Biochemist: The target is a winged helix-turn-helix transcriptional regulator from an unclassified Stappia, possibly just one domain of it: MEILKGAWTPNVIWCLAAGPRRFSELRLDIPAVSAKVLTARLRDLERKGVVARTVRPTSPPSVEYCLTDLGAELLPAIRAIVDVSHKLKTRNTPADLSGDTEVEVGE

The starting binder is a nanobody, numbered straight along its chain: QVQLVESGGALVQPGGSLRLSCAASGFTVSDYNMRWYRQAPGKEREWVAGMTSGMGFISYEDSVKGRFTISRDDARNTVYLQMNSLKPEDTAVYYCNVFEYPSYWGQGTQVTVSS

Structure prediction before any mutation:
Amino acid sequence: MEILKGAWTPNVIWCLAAGPRRFSELRLDIPAVSAKVLTARLRDLERKGVVARTVRPTSPPSVEYCLTDLGAELLPAIRAIVDVSHKLKTRNTPADLSGDTEVEVGE
Amino acid sequence: QVQLVESGGALVQPGGSLRLSCAASGFTVSDYNMRWYRQAPGKEREWVAGMTSGMGFISYEDSVKGRFTISRDDARNTVYLQMNSLKPEDTAVYYCNVFEYPSYWGQGTQVTVSS
């Protein structure tokens, strides 16, 4: 299952399901992800043909990431993974912390 | 038999409001990722707004943030785009899209903002 390798990969794909996003917007969408990790995930997804990188003709020019047709084919599977991942976090994350804190599975 | 039918496009004055509707058939809109696009004359089709399935994530293109709102009425199987504070640069054909593989599009509805 190499196409889904790496922390935060399903989250990145899911945010792009709504539309294209700049790097900074993805950081806001997934506030727990580090810039280093997000960079690595986007490069890997681009190399695998799941994500495309597009330069917008803005002033100044801006870079956006979007799902390819192959990326869109993954969405039913990503939805299932996201649903199960939420269930697993609930079972594996004790509710004894002050305020709701979720622990994501890293690398 | 996926079909998307946009409606609500009109000629309006700058500063006006419109609500576009996208009536869907052949699938349940809440189960899918729905998007609005627009295409102005001589320009490429551009993304405007989107929402993921369920109680999902919503996002907007920068130039429409705070003016446009995407929403969904599951009982009517319809997606909406509420457009406020319309500007002449919002003039375009607006398309509804189910973002899945294969992707499906409506025929579009014309919005014209001019005095």

Structural biologist: All structures and binding effects here are inferred by computation, not measured.

Biochemist: The first round changes the nanobody by Asp31→Pro + Thr52→Tyr + Phe57→Leu + Phe99→Asp. On the target, Asp31's backbone hydrogen-bonds to Arg79, Thr52 contacts Trp14, Ala17 and Ala18, Phe57 contacts Cys15, Ala18 and Asp29, and Phe99 lies against Ala17, Leu67, Ala72 and Leu75. What happens?

Structural biologist: Predicted affinity falls sharply, with no reliable pose. Putting a charge against a hydrophobic patch could be costly, though no single mutation can be blamed. The start remains the reference, our best design so far.

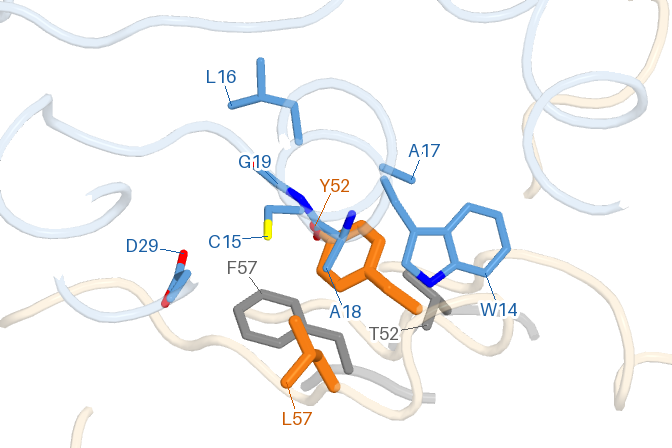
Thr52→Tyr and Phe57→Leu overlaid on the earlier pose near target Trp14, Cys15 and Ala18, with old side chains gray, new ones orange and target residues blue. Each close-up shows one of several predicted models, with close polar atoms joined by dashes; the description keeps to bonds found in a majority of the models.

Biochemist: Next is Arg35→Glu + Thr52→Val + Phe57→Tyr + Tyr101→Ile. In CDR1, Arg35 hydrogen-bonds to the target backbone at Leu16, Ala17 and Ala18; in CDR3, Tyr101 touches target Asp69 and Glu73.

Structural biologist: The set is computed to be highly unfavorable, and its placement is uncertain. Glutamate cannot donate hydrogen bonds to backbone carbonyls as arginine does, which may contribute.

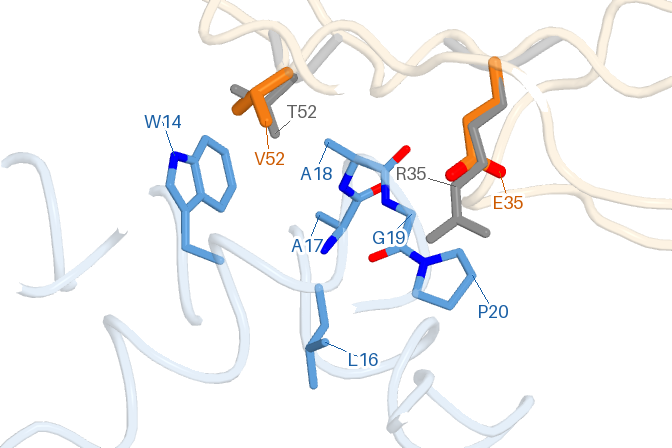
Arg35→Glu and Thr52→Val overlaid on the earlier pose, with target Trp14 and Leu16 through Pro20.

Biochemist: And Asn33→Ala alone? This CDR1 asparagine only grazes target Trp14, Ala17, Leu75 and Arg79.

Structural biologist: Predicted binding is improved, and this becomes the reference. Ala33 packs against target Ala17. A methyl group probably suits this largely nonpolar spot better than an amide lacking a steady partner.

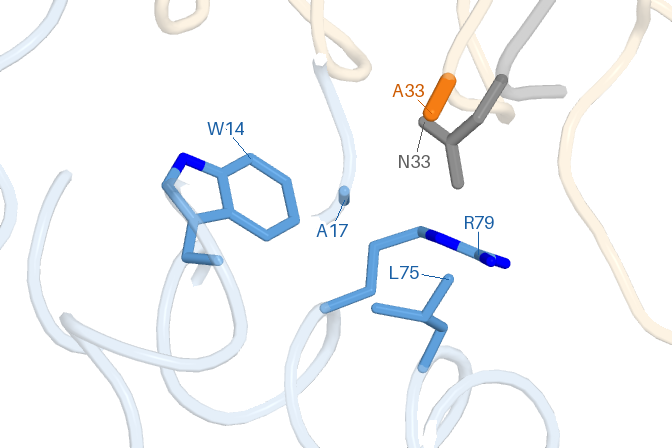
Asn33→Ala among target Trp14, Ala17, Leu75 and Arg79.

Biochemist: Then comes Ala33→Gly + Arg35→Leu + Gly50→Ala + Ser53→His. In CDR2, Gly50 brushes target Ala18, and Ser53 brushes target Trp14 and Arg79.

Structural biologist: That is predicted to be very damaging, leaving no trustworthy pose. Both Ala33's methyl and Arg35's hydrogen-bonding group disappear, and either loss might matter.

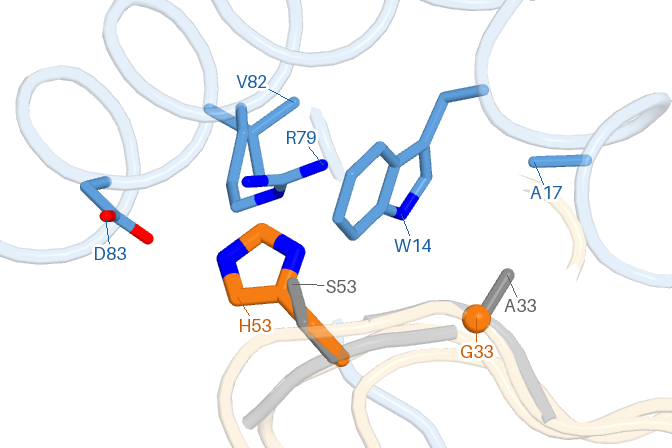
Ser53→His and Ala33→Gly overlaid on the earlier pose near target Trp14, Ala17 and Arg79.

Biochemist: What about Tyr32→Phe + Arg35→Lys + Gly50→Ser + Ser59→Ala? Tyr32 rests on target Arg79, and Ser59 on target Arg21.

Structural biologist: It is far inferior by the score, and the complex cannot be modelled with confidence. Lysine keeps the charge but lacks arginine's broad array of donors, one possible cause among these changes.

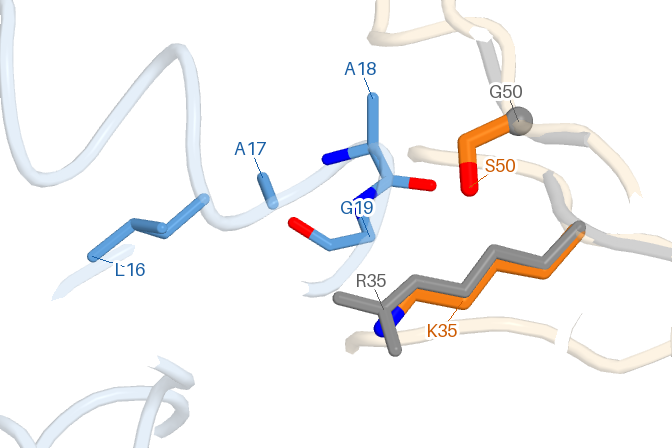
Arg35→Lys and Gly50→Ser overlaid on the earlier pose beside target Leu16 through Gly19.

Biochemist: Now Tyr32→Leu + Thr52→Leu + Ile58→Thr + Ser59→Thr. Ile58 has no lasting target contact; the others touch target Arg79, the Trp14 patch and Arg21, respectively.

Structural biologist: Predicted binding is reduced. Leu32 still meets target Arg79, while Thr59 hydrogen-bonds to target Arg21 and reaches Ala18. Leu52, however, keeps only target Trp14, and binder Tyr101 leaves target Asp69. The lost packing may outweigh the gains.

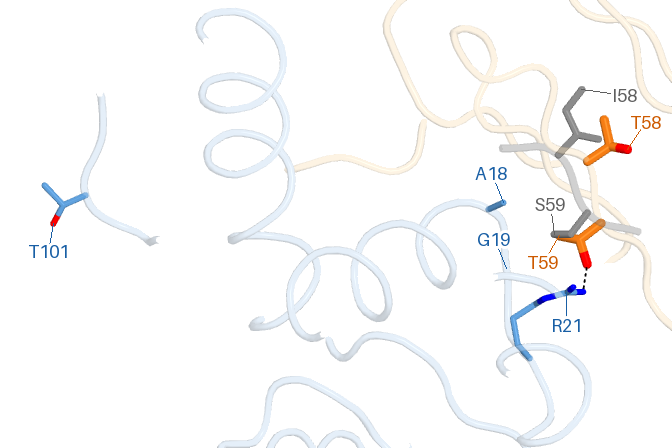
Ser59→Thr and Ile58→Thr with target Ala18, Gly19 and Arg21.

Biochemist: How does Gly50→Trp + Met51→Thr + Gly56→Ser + Phe57→Arg fare? Met51, like Gly50, skims target Ala18, Gly56 skims the target's tail at residues 101–103, and Phe57 covers target Cys15.

Structural biologist: Predicted affinity drops steeply, and no dependable pose emerges. Tryptophan may simply not fit where glycine sat.

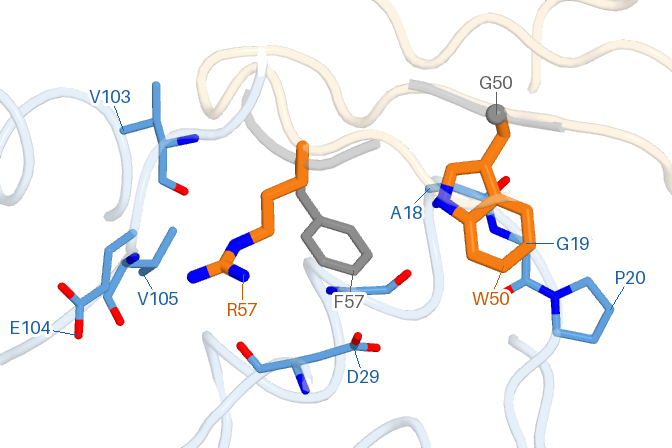
Phe57→Arg and Gly50→Trp overlaid on the earlier pose near target Cys15, Ala18 and Asp29.

Biochemist: Take Phe99→Leu by itself, at the CDR3 position facing target Ala17, Leu67, Ala72 and Leu75.

Structural biologist: It is computed to be unfavorable. Leucine no longer reaches target Leu67. Binder Arg35 also loses its bond to target Ala18, and binder Tyr101 loses target Asp69 and Glu73. The ring seems to fill this patch and steady the surrounding contacts.

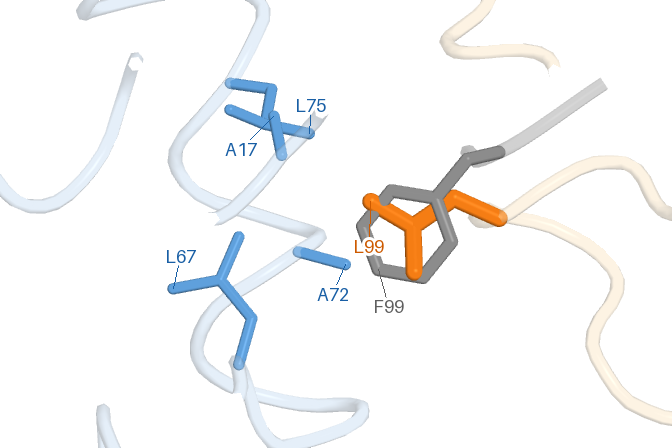
Phe99→Leu against target Ala17, Leu67, Ala72 and Leu75.

Biochemist: Next, Arg35→Tyr + Thr52→Ala + Met55→Lys + Ser59→Tyr. Met55 lightly touches the target's tail; the rest contact target Trp14, Leu16 through Ala18, and Arg21.

Structural biologist: Predicted binding is greatly reduced, without a credible pose. Tyrosine probably cannot reproduce Arg35's backbone bonds, though its effect isn't isolated.

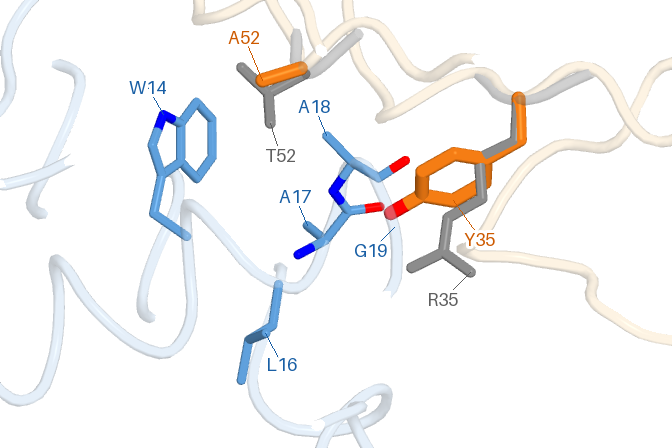
Arg35→Tyr and Thr52→Ala overlaid on the earlier pose, with target Trp14 and Leu16 through Gly19.

Biochemist: And Arg35→Thr + Phe57→Val + Ser59→Thr + Tyr101→Asp? In the reference, Tyr101 lies along target Asp69, Ala72 and Glu73.

Structural biologist: This combination is predicted to be severely damaging, and the binding mode is unresolved. Besides shortening Arg35 and Phe57, it puts a carboxylate near acidic target residues, which could repel it.

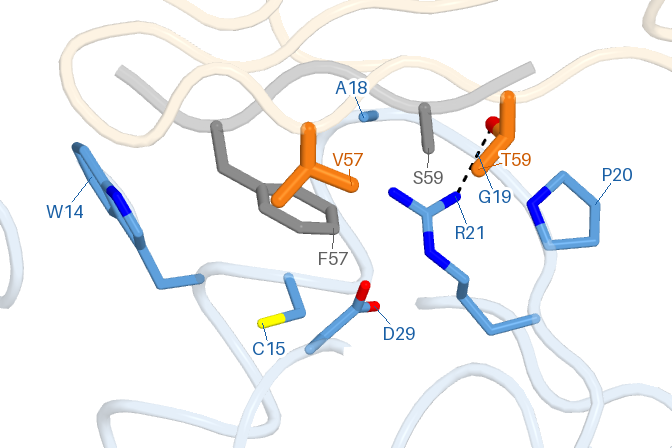
Phe57→Val and Ser59→Thr near target Cys15, Ala18, Arg21 and Asp29.

Biochemist: What of Tyr32→Met + Arg35→Ala + Ser53→Ile + Phe57→Val? The originals meet target Arg79, the Leu16–Ala18 backbone, Trp14 and Cys15, respectively.

Structural biologist: By the score it is much inferior, with no convincing pose. Removing aromatic surfaces together with the arginine plausibly leaves too little to hold on with.

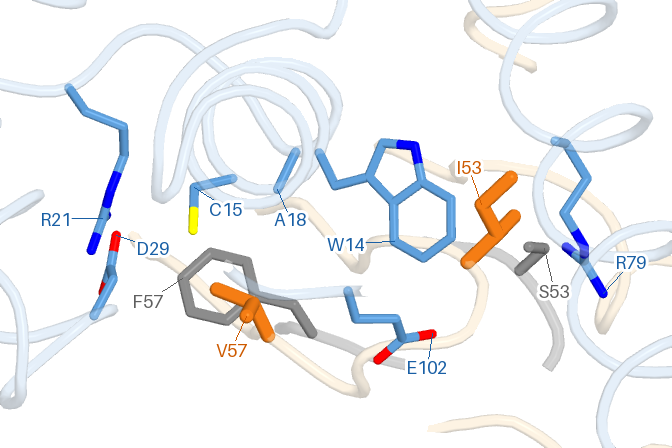
Phe57→Val and Ser53→Ile with target Trp14, Cys15, Asp29 and Arg79.

Biochemist: Ala33→Trp comes alone, replacing the methyl that sits on target Ala17.

Structural biologist: Predicted affinity plunges, and the nanobody has no clear placement. Since alanine also outdoes asparagine here, the space probably takes only a small side chain.

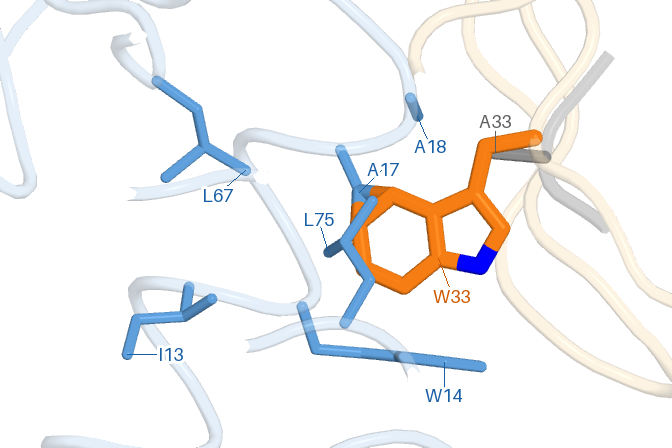
Ala33→Trp near target Trp14, Ala17, Leu67 and Leu75.

Biochemist: And Thr52→Leu on its own, where threonine nestles against target Trp14, Ala17 and Ala18?

Structural biologist: The mutation is inferior by the score. Leucine retains target Trp14 and Ala17 but loses Ala18, as it did in combination. Threonine's compact shape apparently matters more than added hydrophobicity.

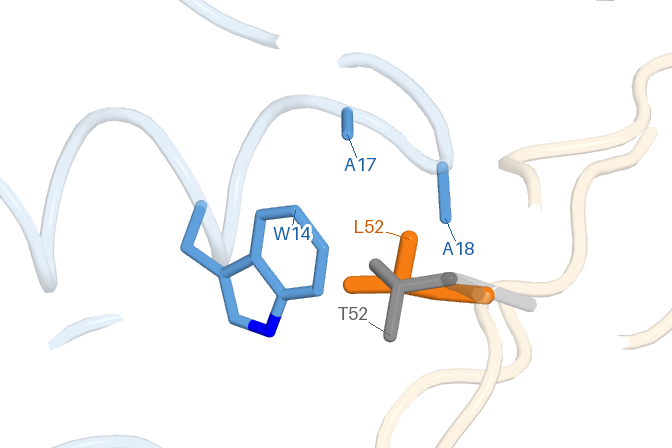
Thr52→Leu beside target Trp14, Ala17 and Ala18.

Biochemist: Now just Arg35→Ser, at the residue bonded to the target's Leu16–Ala18 backbone.

Structural biologist: It is computed to be strongly unfavorable, and no pose is reliable. This time the loss belongs to position 35 alone. Arginine likely caps exposed carbonyls at the end of a target helix, beyond serine's reach. That fits the poor showing of every variant so far that replaces it.

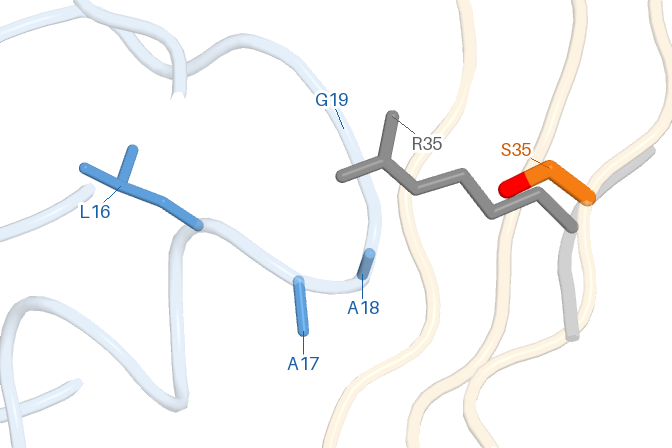
Arg35→Ser with target Leu16, Ala17, Ala18 and Gly19.

Biochemist: Consider Tyr32→Arg + Gly50→Leu + Phe57→Arg + Tyr101→Asp, at positions facing target Arg79, Ala18, Cys15 and Glu73, respectively.

Structural biologist: Predicted binding is drastically reduced, and the pose is doubtful. Arg32 and Asp101 would each face a like charge, and Leu50 may be crowded, but these effects can't be separated.

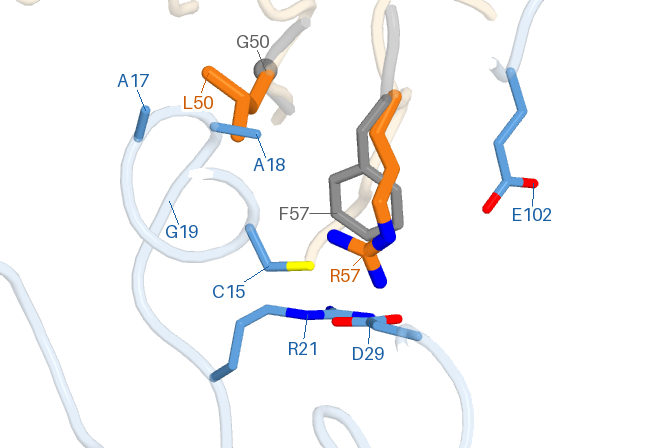
Phe57→Arg and Gly50→Leu overlaid on the earlier pose near target Cys15, Ala18 and Asp29.

Biochemist: Then Asp31→Glu + Arg35→Thr + Met55→Asn + Ile58→Asn. Asp31 and Arg35 hydrogen-bond to the target, while the other two touch it little or not at all.

Structural biologist: Predicted affinity falls a long way, and the nanobody shifts. Glu31 preserves the backbone bond to target Arg79, and neither asparagine finds a steady partner. Thr35 merely touches target Ala18, so the missing arginine bonds are again the likeliest cause.

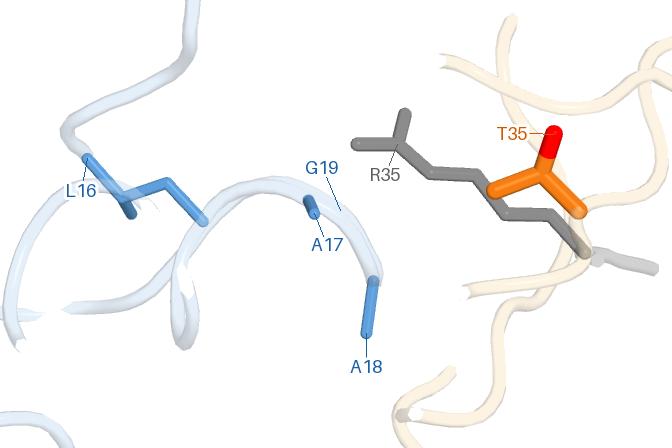
Arg35→Thr next to target Leu16 through Gly19.

Biochemist: What about Tyr32→Gln + Phe57→Leu + Phe99→Trp + Tyr101→Gly? These rings rest on target Arg79, Cys15, the Leu67 patch and Glu73, respectively.

Structural biologist: Together they are predicted to be highly damaging, and the pose moves. Gln32 and Gly101 hardly touch the target, Leu57 loses target Ala18, and Trp99 loses target Ala17 and Leu67. Binder Arg35 also loses its backbone bonds, suggesting that it needs the surrounding packing to position it.

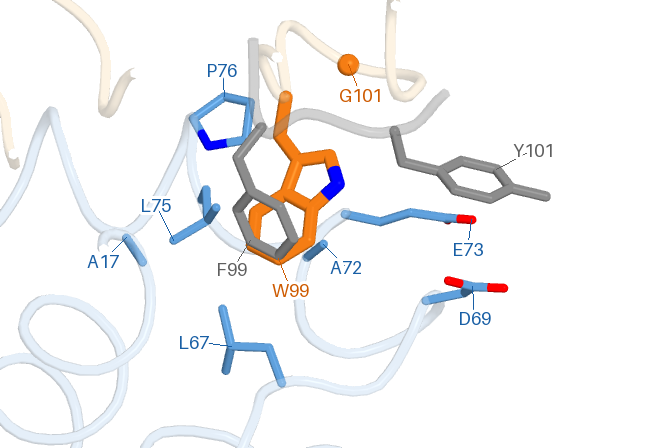
Phe99→Trp and Tyr101→Gly with target Ala17, Leu67, Ala72, Glu73 and Leu75.

Biochemist: Next is Asp31→Ser + Ser53→Gly + Met55→Phe + Glu100→Asp. Asp31's backbone bonds to target Arg79, with which Glu100 forms a salt bridge. Ser53 and Met55 make only glancing contacts.

Structural biologist: This is computed to be favorable and becomes the reference. Gly53's backbone hydrogen-bonds to target Trp14, Phe55 packs on target Val82, and Asp100 keeps the salt bridge. Binder Ala33 gains target Trp14, and binder Tyr101 trades target Asp69 for Pro76. Ser31 gives up the bond to target Arg79, and binder Arg35 the one to target Ala18. Closer packing around target Trp14 and Val82 may explain the gain, but no mutation is isolated.

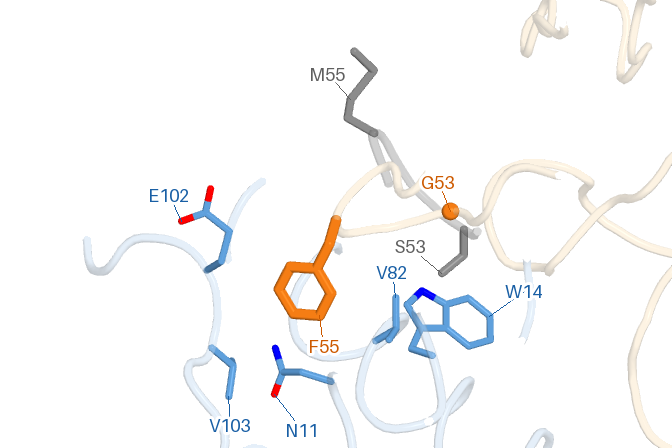
Met55→Phe and Ser53→Gly near target Trp14 and Val82, with the old binder overlaid on the new pose.

Biochemist: Which design is best overall?

Structural biologist: That one, carrying Asp31→Ser + Asn33→Ala + Ser53→Gly + Met55→Phe + Glu100→Asp. It is far superior to the start by the score, with a confidently predicted interface: QVQLVESGGALVQPGGSLRLSCAASGFTVSSYAMRWYRQAPGKEREWVAGMTGGFGFISYEDSVKGRFTISRDDARNTVYLQMNSLKPEDTAVYYCNVFDYPSYWGQGTQVTVSS

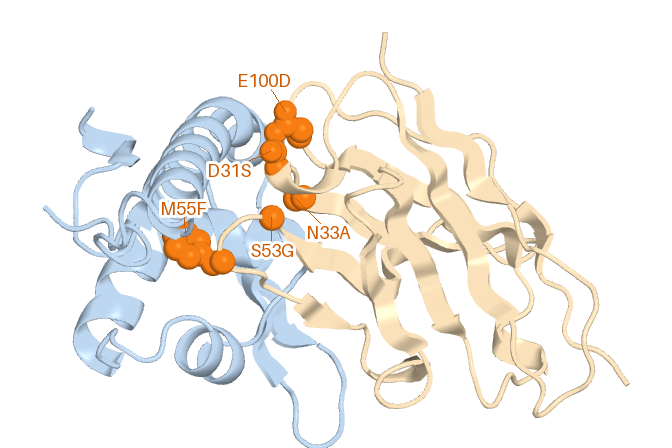
The final complex, with the target pale blue, the binder pale orange and side chains differing from the start as orange spheres.

Biochemist: So what does this target want from a binder?

Structural biologist: The predictions favor Arg35 bonding to the target backbone around Leu16 and Ala17, Phe99 filling the Leu67–Leu75 patch, and compact Ala33 and Thr52 against target Trp14 and Ala17. Single mutations support each of these.

With less direct evidence, they favor Gly53 beside target Trp14, an acid at 100 for target Arg79, and aromatic rings at 32, 55, 57 and 101, meeting target Arg79, Val82, Cys15 and Glu73, respectively. The framework, never varied, adds Trp47 on target Ala18 through Pro20 and salt bridges to target Arg22, Glu25 and Arg56.

They argue against replacing Arg35, bulk at 33, and leucine at 52 or 99, and more tentatively against enlarging Gly50 or placing like charges beside target Arg79 or Glu73.